The binder covers a patch of the immunity protein Imm1 from Streptomyces where strands present hydrophobic and aromatic side chains, bordered by a short helix and by loops rich in acidic residues and glycine. It is a 67-residue minibinder that meets this surface with two helices. All structures and effects on binding here are model predictions, with no experiment behind them.

Target sequence: MTNRMEPTEGDLLLAELAALGRHAFPGEEGGMTFLIMAADPGAPDDEDAAYGVLHVLMHAGERADRPAADHREPWSAYLHAADGTYLTTLVNGSPTPLDAVADAARCAREVTERLSRRRRGNFPPVARRFCTF

Starting binder: MDERFLRRFKILYALFFHVLRNLLKRLEEAEEEGDDEEIEEVIEQIRELVKRFAEYMERFAKAMENQ

Here is the predicted structure of the unmutated complex.
């Protein structure tokens, strides 16, 4: 039985993203866990919609759901086109010391900042086609 | 091909690629530092990742045959 007072590493990142106005969703595939969210903050607040648009995949190594006390791999975040094509790395680093709370805050802030820069015109026109439809 | 299976395959492939890429970077760094214990650990993690990926690829192939 899980202790309700012990959040996962993913719970921490979800909360940090929510504080910045972003809603990500947990997912699992092939025994690996992750968070996914639409890159556009105006996208529908719906898990299935994130998979069909420009989106961000976030995970701490092979998982995103270890207990926060057992956060032992740094968060990484990757931008993918609607068709699943990898576009670029948004967050990749090895903060020292590796702290679950600080790393979640770092990842959320860097993801949000990088996505804001793309909206301001660093976004190539061809990649915008993948974003909108 | 069923769009749901294609979506799941793309996610699985993306996760595998990102995790493997980071393991290969760790291996490079460990080799540069001469850290034999880290080298052995990373190689074992890569072996386990590839084995797991192959197992899940078989599951996807079987699921597609049932469409």
């Amino acid at each position: 039985m899980t202790n309700r007072m012990e959040p996962t590493e993913g719970d921490l990142l979800l909360a940090e993203l929510a504080a910045l106005g972003r809603h990500a969703f947990p997912g699992e595939e092939g025994g690996m866990t992750f968070l996914i969210m639409a890159a556009d903050p105006g996208a529908p607040d719906d898990e299935d919609a994130a998979y069909g648009v420009l989106h961000v995949l976030m995970h701490a190594g092979e998982r995103a759901d270890r207990p926060a006390a057992d956060h032992r791999e740094p968060w990484s975040a990757y931008l993918h086109a609607a068709d699943g094509t990898y576009l670029t790395t948004l967050v990749n680093g090895s903060p020292t010391p590796l702290d679950a709370v600080a790393d979640a805050a770092r990842c959320a802030r860097e993801v949000t900042e990088r996505l804001s820069r793309r909206r301001r015109g660093n976004f190539p026109p061809v990649a915008r086609r993948f974003c909108t439809f | 091909m069923d769009e749901r299976f294609l979506r799941r395959f793309k996610i699985l492939y993306a996760l595998f690629f990102h995790v493997l890429r980071n393991l290969l970077k760790r291996l490079e760094e460990a080799e540069e530092e001469g850290d034999d214990e880290e080298i052995e650990e990373v190689i074992e993690q890569i072996r386990e990742l590839v084995k797991r990926f192959a197992e899940y690829m078989e599951r996807f192939a079987k699921a597609m045959e049932n469409q």

Substitutions are always in the binder, and the residues they contact belong to the target. Each mutant carries two substitutions and is compared with the running best, initially the starting design.

We begin with R4K and R52D. Binder R4, in helix 1, has no steady contact, while R52, in helix 2, forms a salt bridge with target E62. The variant's predicted affinity sinks below the running best. Neither new residue holds a contact. Reversing the charge at position 52 removes the bridge and brings an acid toward an acidic loop, which is the likelier cause.

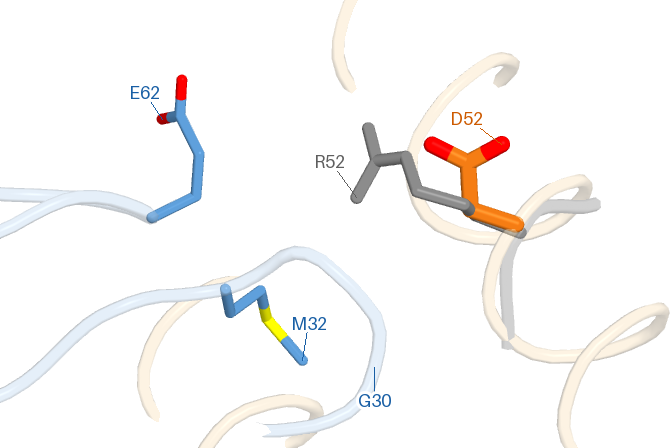
R52D near target G30, M32 and E62, with the old side chain in gray, the new one in orange and target residues in blue. In every panel, a dashed line is a polar contact in that particular model; the text counts only contacts that most of the models share.

Next come K10R and L15A, both in helix 1. K10 hydrogen-bonds to the backbone of target D83, and L15 lies against M32, F34 and H59. This binder is predicted to underperform the running best. R10 keeps the hydrogen bond, but A15 no longer reaches F34. A methyl group probably leaves this hydrophobic surface poorly covered.

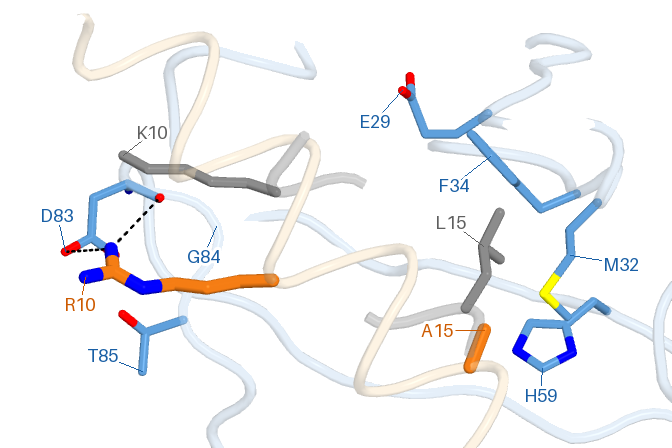
L15A and K10R with target M32, F34, H59 and D83.

K10V replaces the same lysine, and H18Y replaces a helix 1 histidine that rests on target Y78 and Y86 and hydrogen-bonds to H80. The computed verdict is a loss. Y18 keeps those contacts and adds H59, whereas V10 touches only G84. Giving up the interaction with D83 may cost more than the larger ring returns.

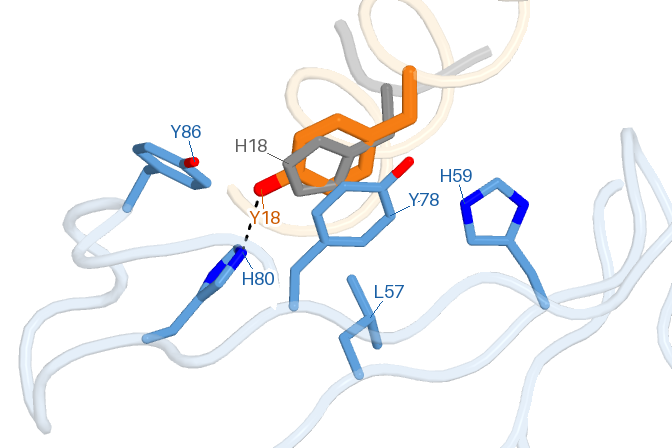
H18Y among target L57, H59, Y78, H80 and Y86.

Now take I11T and Q45R. I11, in helix 1, contacts target E29, F34, Y51 and L57, while Q45, in helix 2, has no steady partner. Predicted affinity rises, and this mutant becomes the running best. T11 nestles against Y51, L57 and H80 and hydrogen-bonds to H55. R45 bridges to E62 and E73, though it also approaches the target's positive R66. Threonine plausibly suits a partly polar site by offering both a methyl and a hydroxyl, but the pair must share the credit.

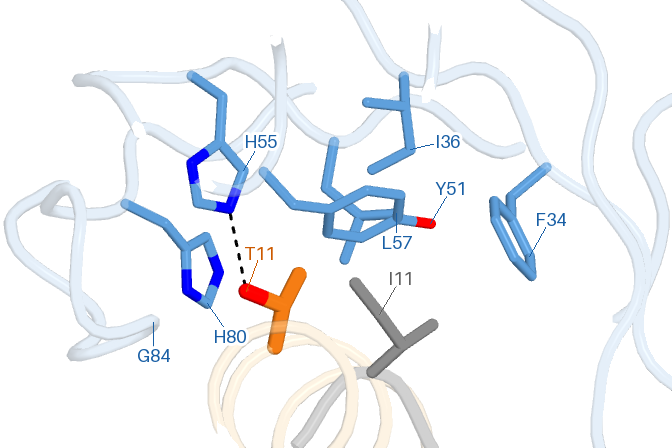
I11T with target F34, Y51, H55, L57 and H80.

L12W and V19N alter helix 1, where L12 touches target E29 and F34, and V19 touches E62. The model has this binder underperforming the running best. W12 contacts E29, G30 and M32 but not F34, and N19 hydrogen-bonds to the backbone of G61 and E62. Those bonds may not repay the cost of taking an amide out of water, and tryptophan may be too bulky to sit where leucine does.

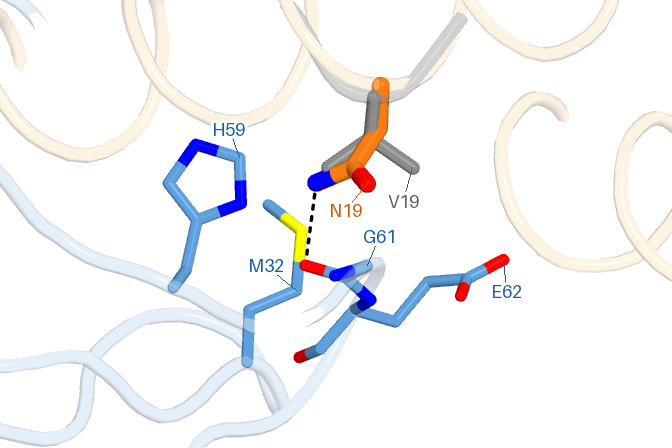
V19N beside target M32, H59, G61 and E62.

Consider R4L with L12M. In the running best, R4 forms a salt bridge with target D48, and L12 again meets E29 and F34. The prediction is a loss. L4 leans on D48 and Y51 without any charge pairing, and M12, like tryptophan, trades F34 for G30 and M32. Binder T11 also loses its bond to H55. Any of these changes could contribute.

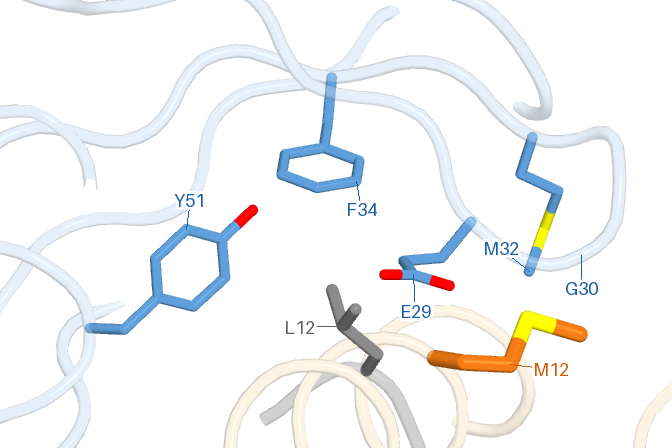
L12M with target E29, G30, M32 and F34.

L15H changes the leucine now covering target M32, F34, L57 and H59, and R52F changes an arginine now hydrogen-bonded to the backbone of G31. Modelled affinity falls far below the running best. H15 keeps all four neighbors and bonds to H59, while F52 rests on E29 and G30 with no hydrogen bond. Binder H18 loses its bond to H80, and R45 its bridge to E62. Burying an imidazole against hydrophobic residues is probably costly, as is losing the arginine's bond.

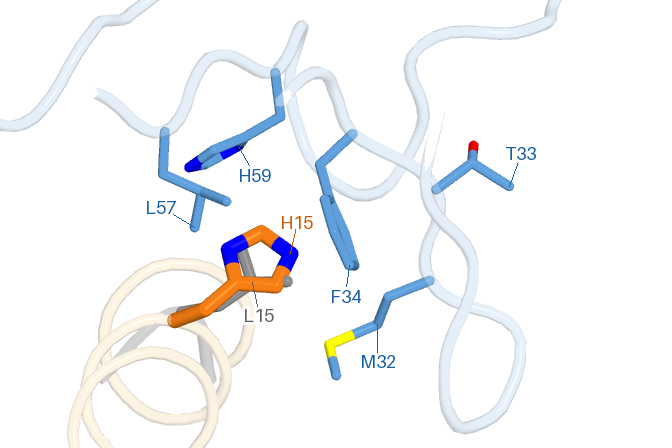
L15H against target M32, F34, L57 and H59.

L15Y replaces that leucine again, alongside N22Y at a helix 1 position that only grazes target S76, Y78 and N92. This binder is expected to match the running best, which stays in place. Y15 covers the same four residues, and its hydroxyl can reach the backbone of T33 and E62. Y22 bonds to E73 and touches P74. Position 15 seems to accept a large ring whose polar tip finds partners, unless Y22 is offsetting a cost.

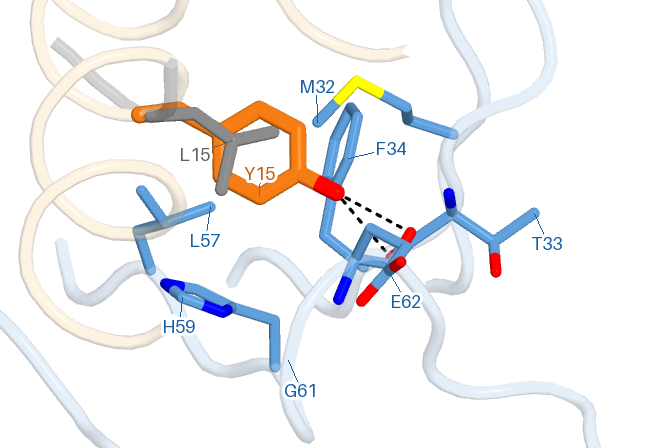
L15Y with target M32, T33, F34, L57, H59 and E62.

R7Q and R8T remove two arginines early in helix 1, which lie against target G52 and Y51 respectively. The computed verdict is a large loss. Q7 contacts Y51 and bonds to its backbone, T8 touches E29, and binder K10 loses its bridge to D83. Removing two positive charges near such an acidic surface probably weakens the overall attraction.

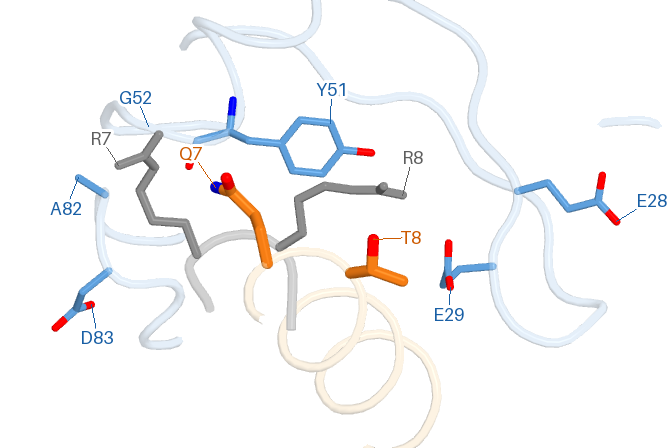
R7Q and R8T near target E29, Y51, G52 and D83.

R4K returns, this time with F16H. R4 pairs with target D48, and F16, in helix 1, rests on M32. Predicted affinity climbs above the running best, so both substitutions are carried forward. K4 only brushes D48, and H16 still rests on M32. Elsewhere, binder R26 gains contact with E73, and R52 with M32. These contacts do not readily explain the gain, but they suggest that the salt bridge from position 4 is dispensable.

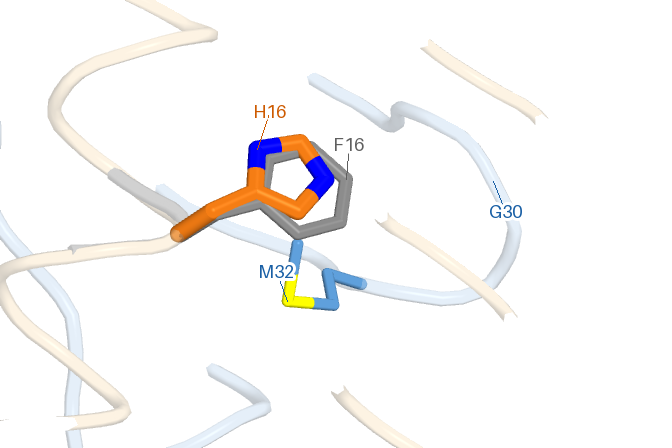
F16H beside target G30 and M32.

Next are R8K and H18Y. R8 now bridges to target E47 and D48 while lying on Y51, and H18 retains its contacts with Y78, H80 and Y86. The binder is predicted to match the running best and is not kept. K8 holds D48 and Y51 but not E47, and Y18 extends to L57 and H59. Both seem tolerable, which points to K10V as the likelier problem in the earlier H18Y mutant.

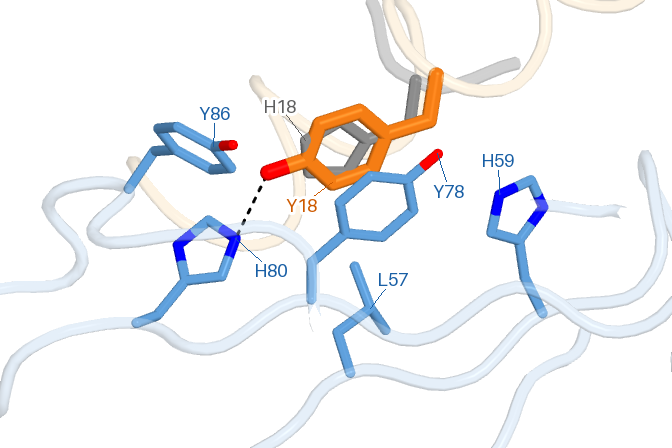
H18Y with target L57, H59, Y78, H80 and Y86.

T11Y replaces the threonine that touches target Y51, L57 and H80 and bonds to H55, while R45A removes the arginine bridging E62 and E73. The model's verdict is a heavy loss. Y11 still bonds to H55 and touches more residues, but A45 contacts nothing steadily, and binder R8 shifts from E47, D48 and Y51 to E29. The ring may be too large for its site, displacing the helix. More contacts need not mean a better fit.

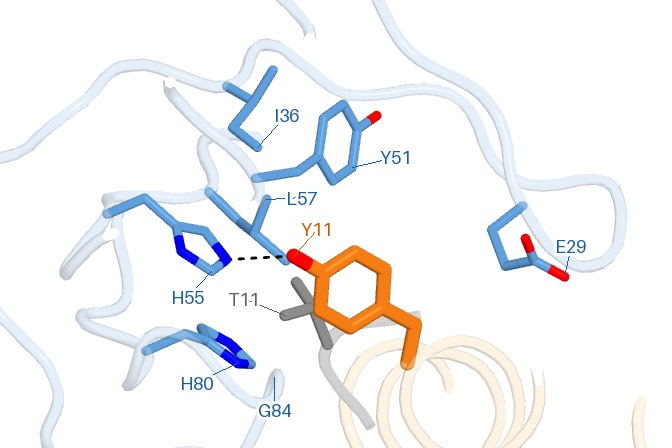
T11Y among target E29, Y51, H55, L57 and G84.

R45Q restores the original glutamine in place of that bridging arginine, and Y56F removes the hydroxyl from a helix 2 tyrosine lying on target E29. Predicted affinity stays level, and the running best is unchanged. Q45 scarcely reaches E62, and F56 still lies on E29. The two salt bridges therefore appear to add little overall, perhaps because target R66 repels the arginine. This hints that I11T supplied much of the earlier gain.

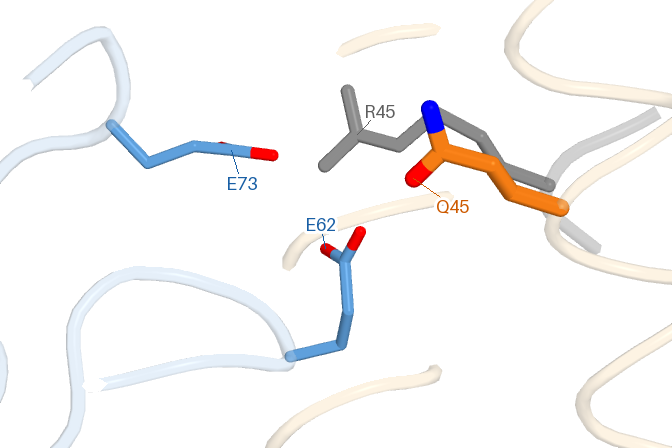
R45Q near target E62 and E73.

L12Q and L15I change the leucine on target E29 and F34 and the leucine on M32, F34, L57 and H59. This binder is expected to underperform the running best. Both new residues keep those neighbors, and Q12 adds a bond to Y51, so the contacts alone do not explain the drop. An amide beside F34 may be unfavorable, and isoleucine's branching near the backbone may fit less well.

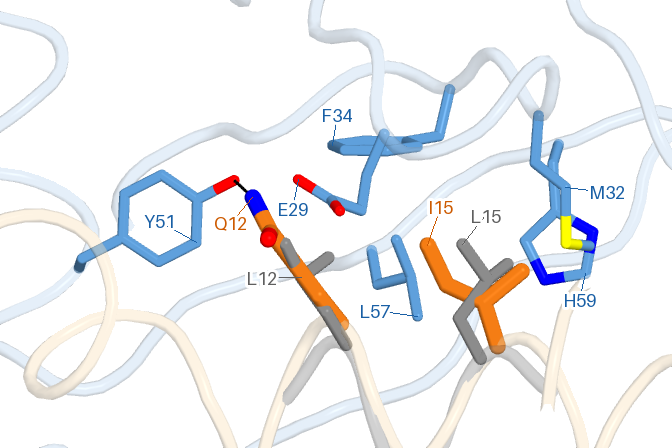
L15I and L12Q with target E29, M32, F34, Y51, L57 and H59.

Now take T11S, at the threonine bonded to target H55, with R45H, at the arginine paired with E62 and E73. The computed result is a large loss. S11 bonds to both H55 and H80 but loses contact with L57, H45 bonds only to E62, and binder H18 loses its bond to H80. Since glutamine is tolerated at position 45, the missing methyl at position 11 is a reasonable suspect, though histidine may carry its own penalty.

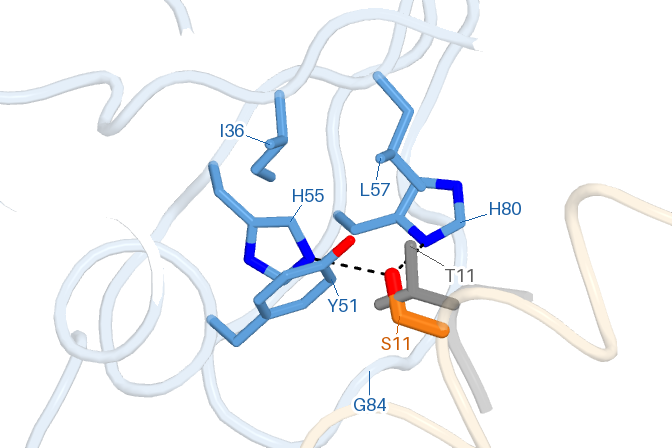
T11S with target Y51, H55, L57, H80 and G84.

L15A is paired here with R45H, changing the leucine over target M32, F34, L57 and H59 and the same bridging arginine. Modelled affinity drops far below the running best. A15 reaches only M32 and H59, H45 has no steady partner, and the bond from binder H18 to H80 is lost again. Alanine probably leaves a gap over F34 and L57, although R45H has now appeared in two large predicted losses and may share responsibility.

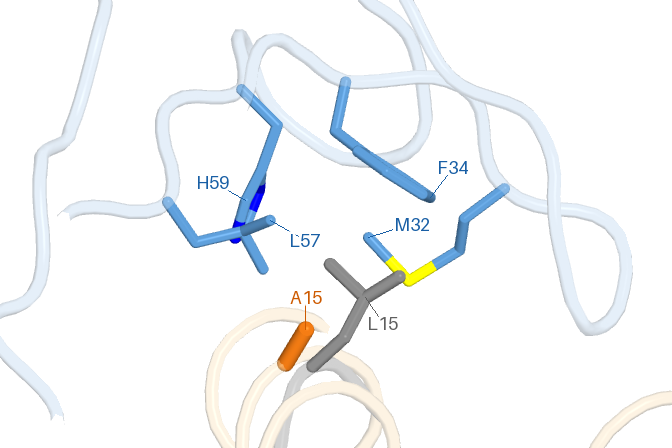
L15A over target M32, F34, L57 and H59.

L23I changes a helix 1 residue that just skims target E62, and L49F changes a helix 2 residue resting on M32. The binder is predicted to match the running best and does not replace it. I23 settles against E62, while F49 has no steady contact. These peripheral positions seem forgiving, or their small effects cancel.

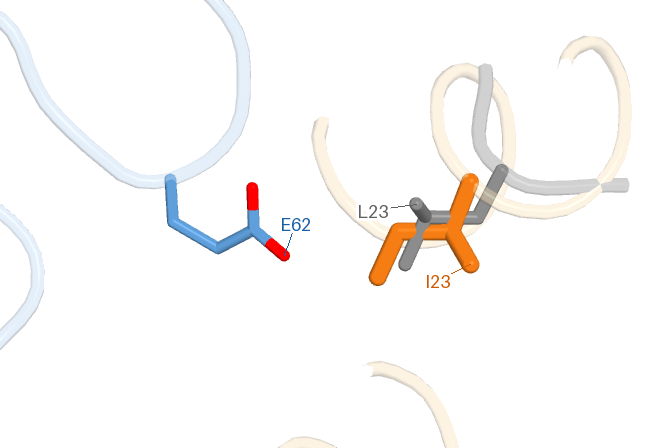
L23I beside target E62.

The best design overall carries R4K, I11T, F16H and Q45R. It is predicted to bind far better than the starting design, and its interface is modelled with confidence.

Final binder: MDEKFLRRFKTLYALHFHVLRNLLKRLEEAEEEGDDEEIEEVIERIRELVKRFAEYMERFAKAMENQ

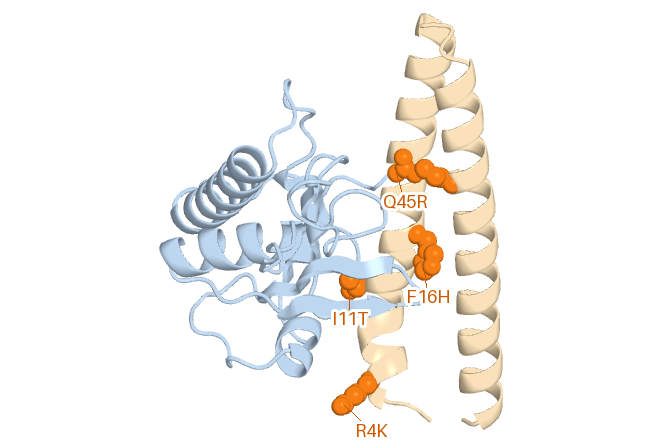
The final complex, with the target in pale blue, the binder in pale orange and side chains that differ from the start as orange spheres.

The predictions favor a binder whose first helix fits closely over the target's strands, though paired substitutions make each assignment an inference. Position 11 favors threonine, which bonds to target H55 while touching Y51 and L57. Position 12 favors leucine against F34. Position 15 needs enough hydrophobic bulk to cover M32, F34, L57 and H59, supplied by leucine or possibly tyrosine. Position 18 suits histidine or tyrosine, a ring that can lie on Y78 and Y86 and bond to H80, and histidine at 16 belongs to the best combination.

Around this center, the predictions favor positive side chains at binder positions 7, 8 and 10, near the target's acidic E47, D48 and D83, and arginine at 52 to bond with the backbone of the G30 and G31 loop. Position 45 accepts arginine or glutamine. They argue against removing both arginines at 7 and 8, against serine or tyrosine at 11, against alanine or histidine at 15 and 45, and against aspartate or phenylalanine at 52. Extra hydrogen bonds appear to be a poor trade for close hydrophobic packing at the center.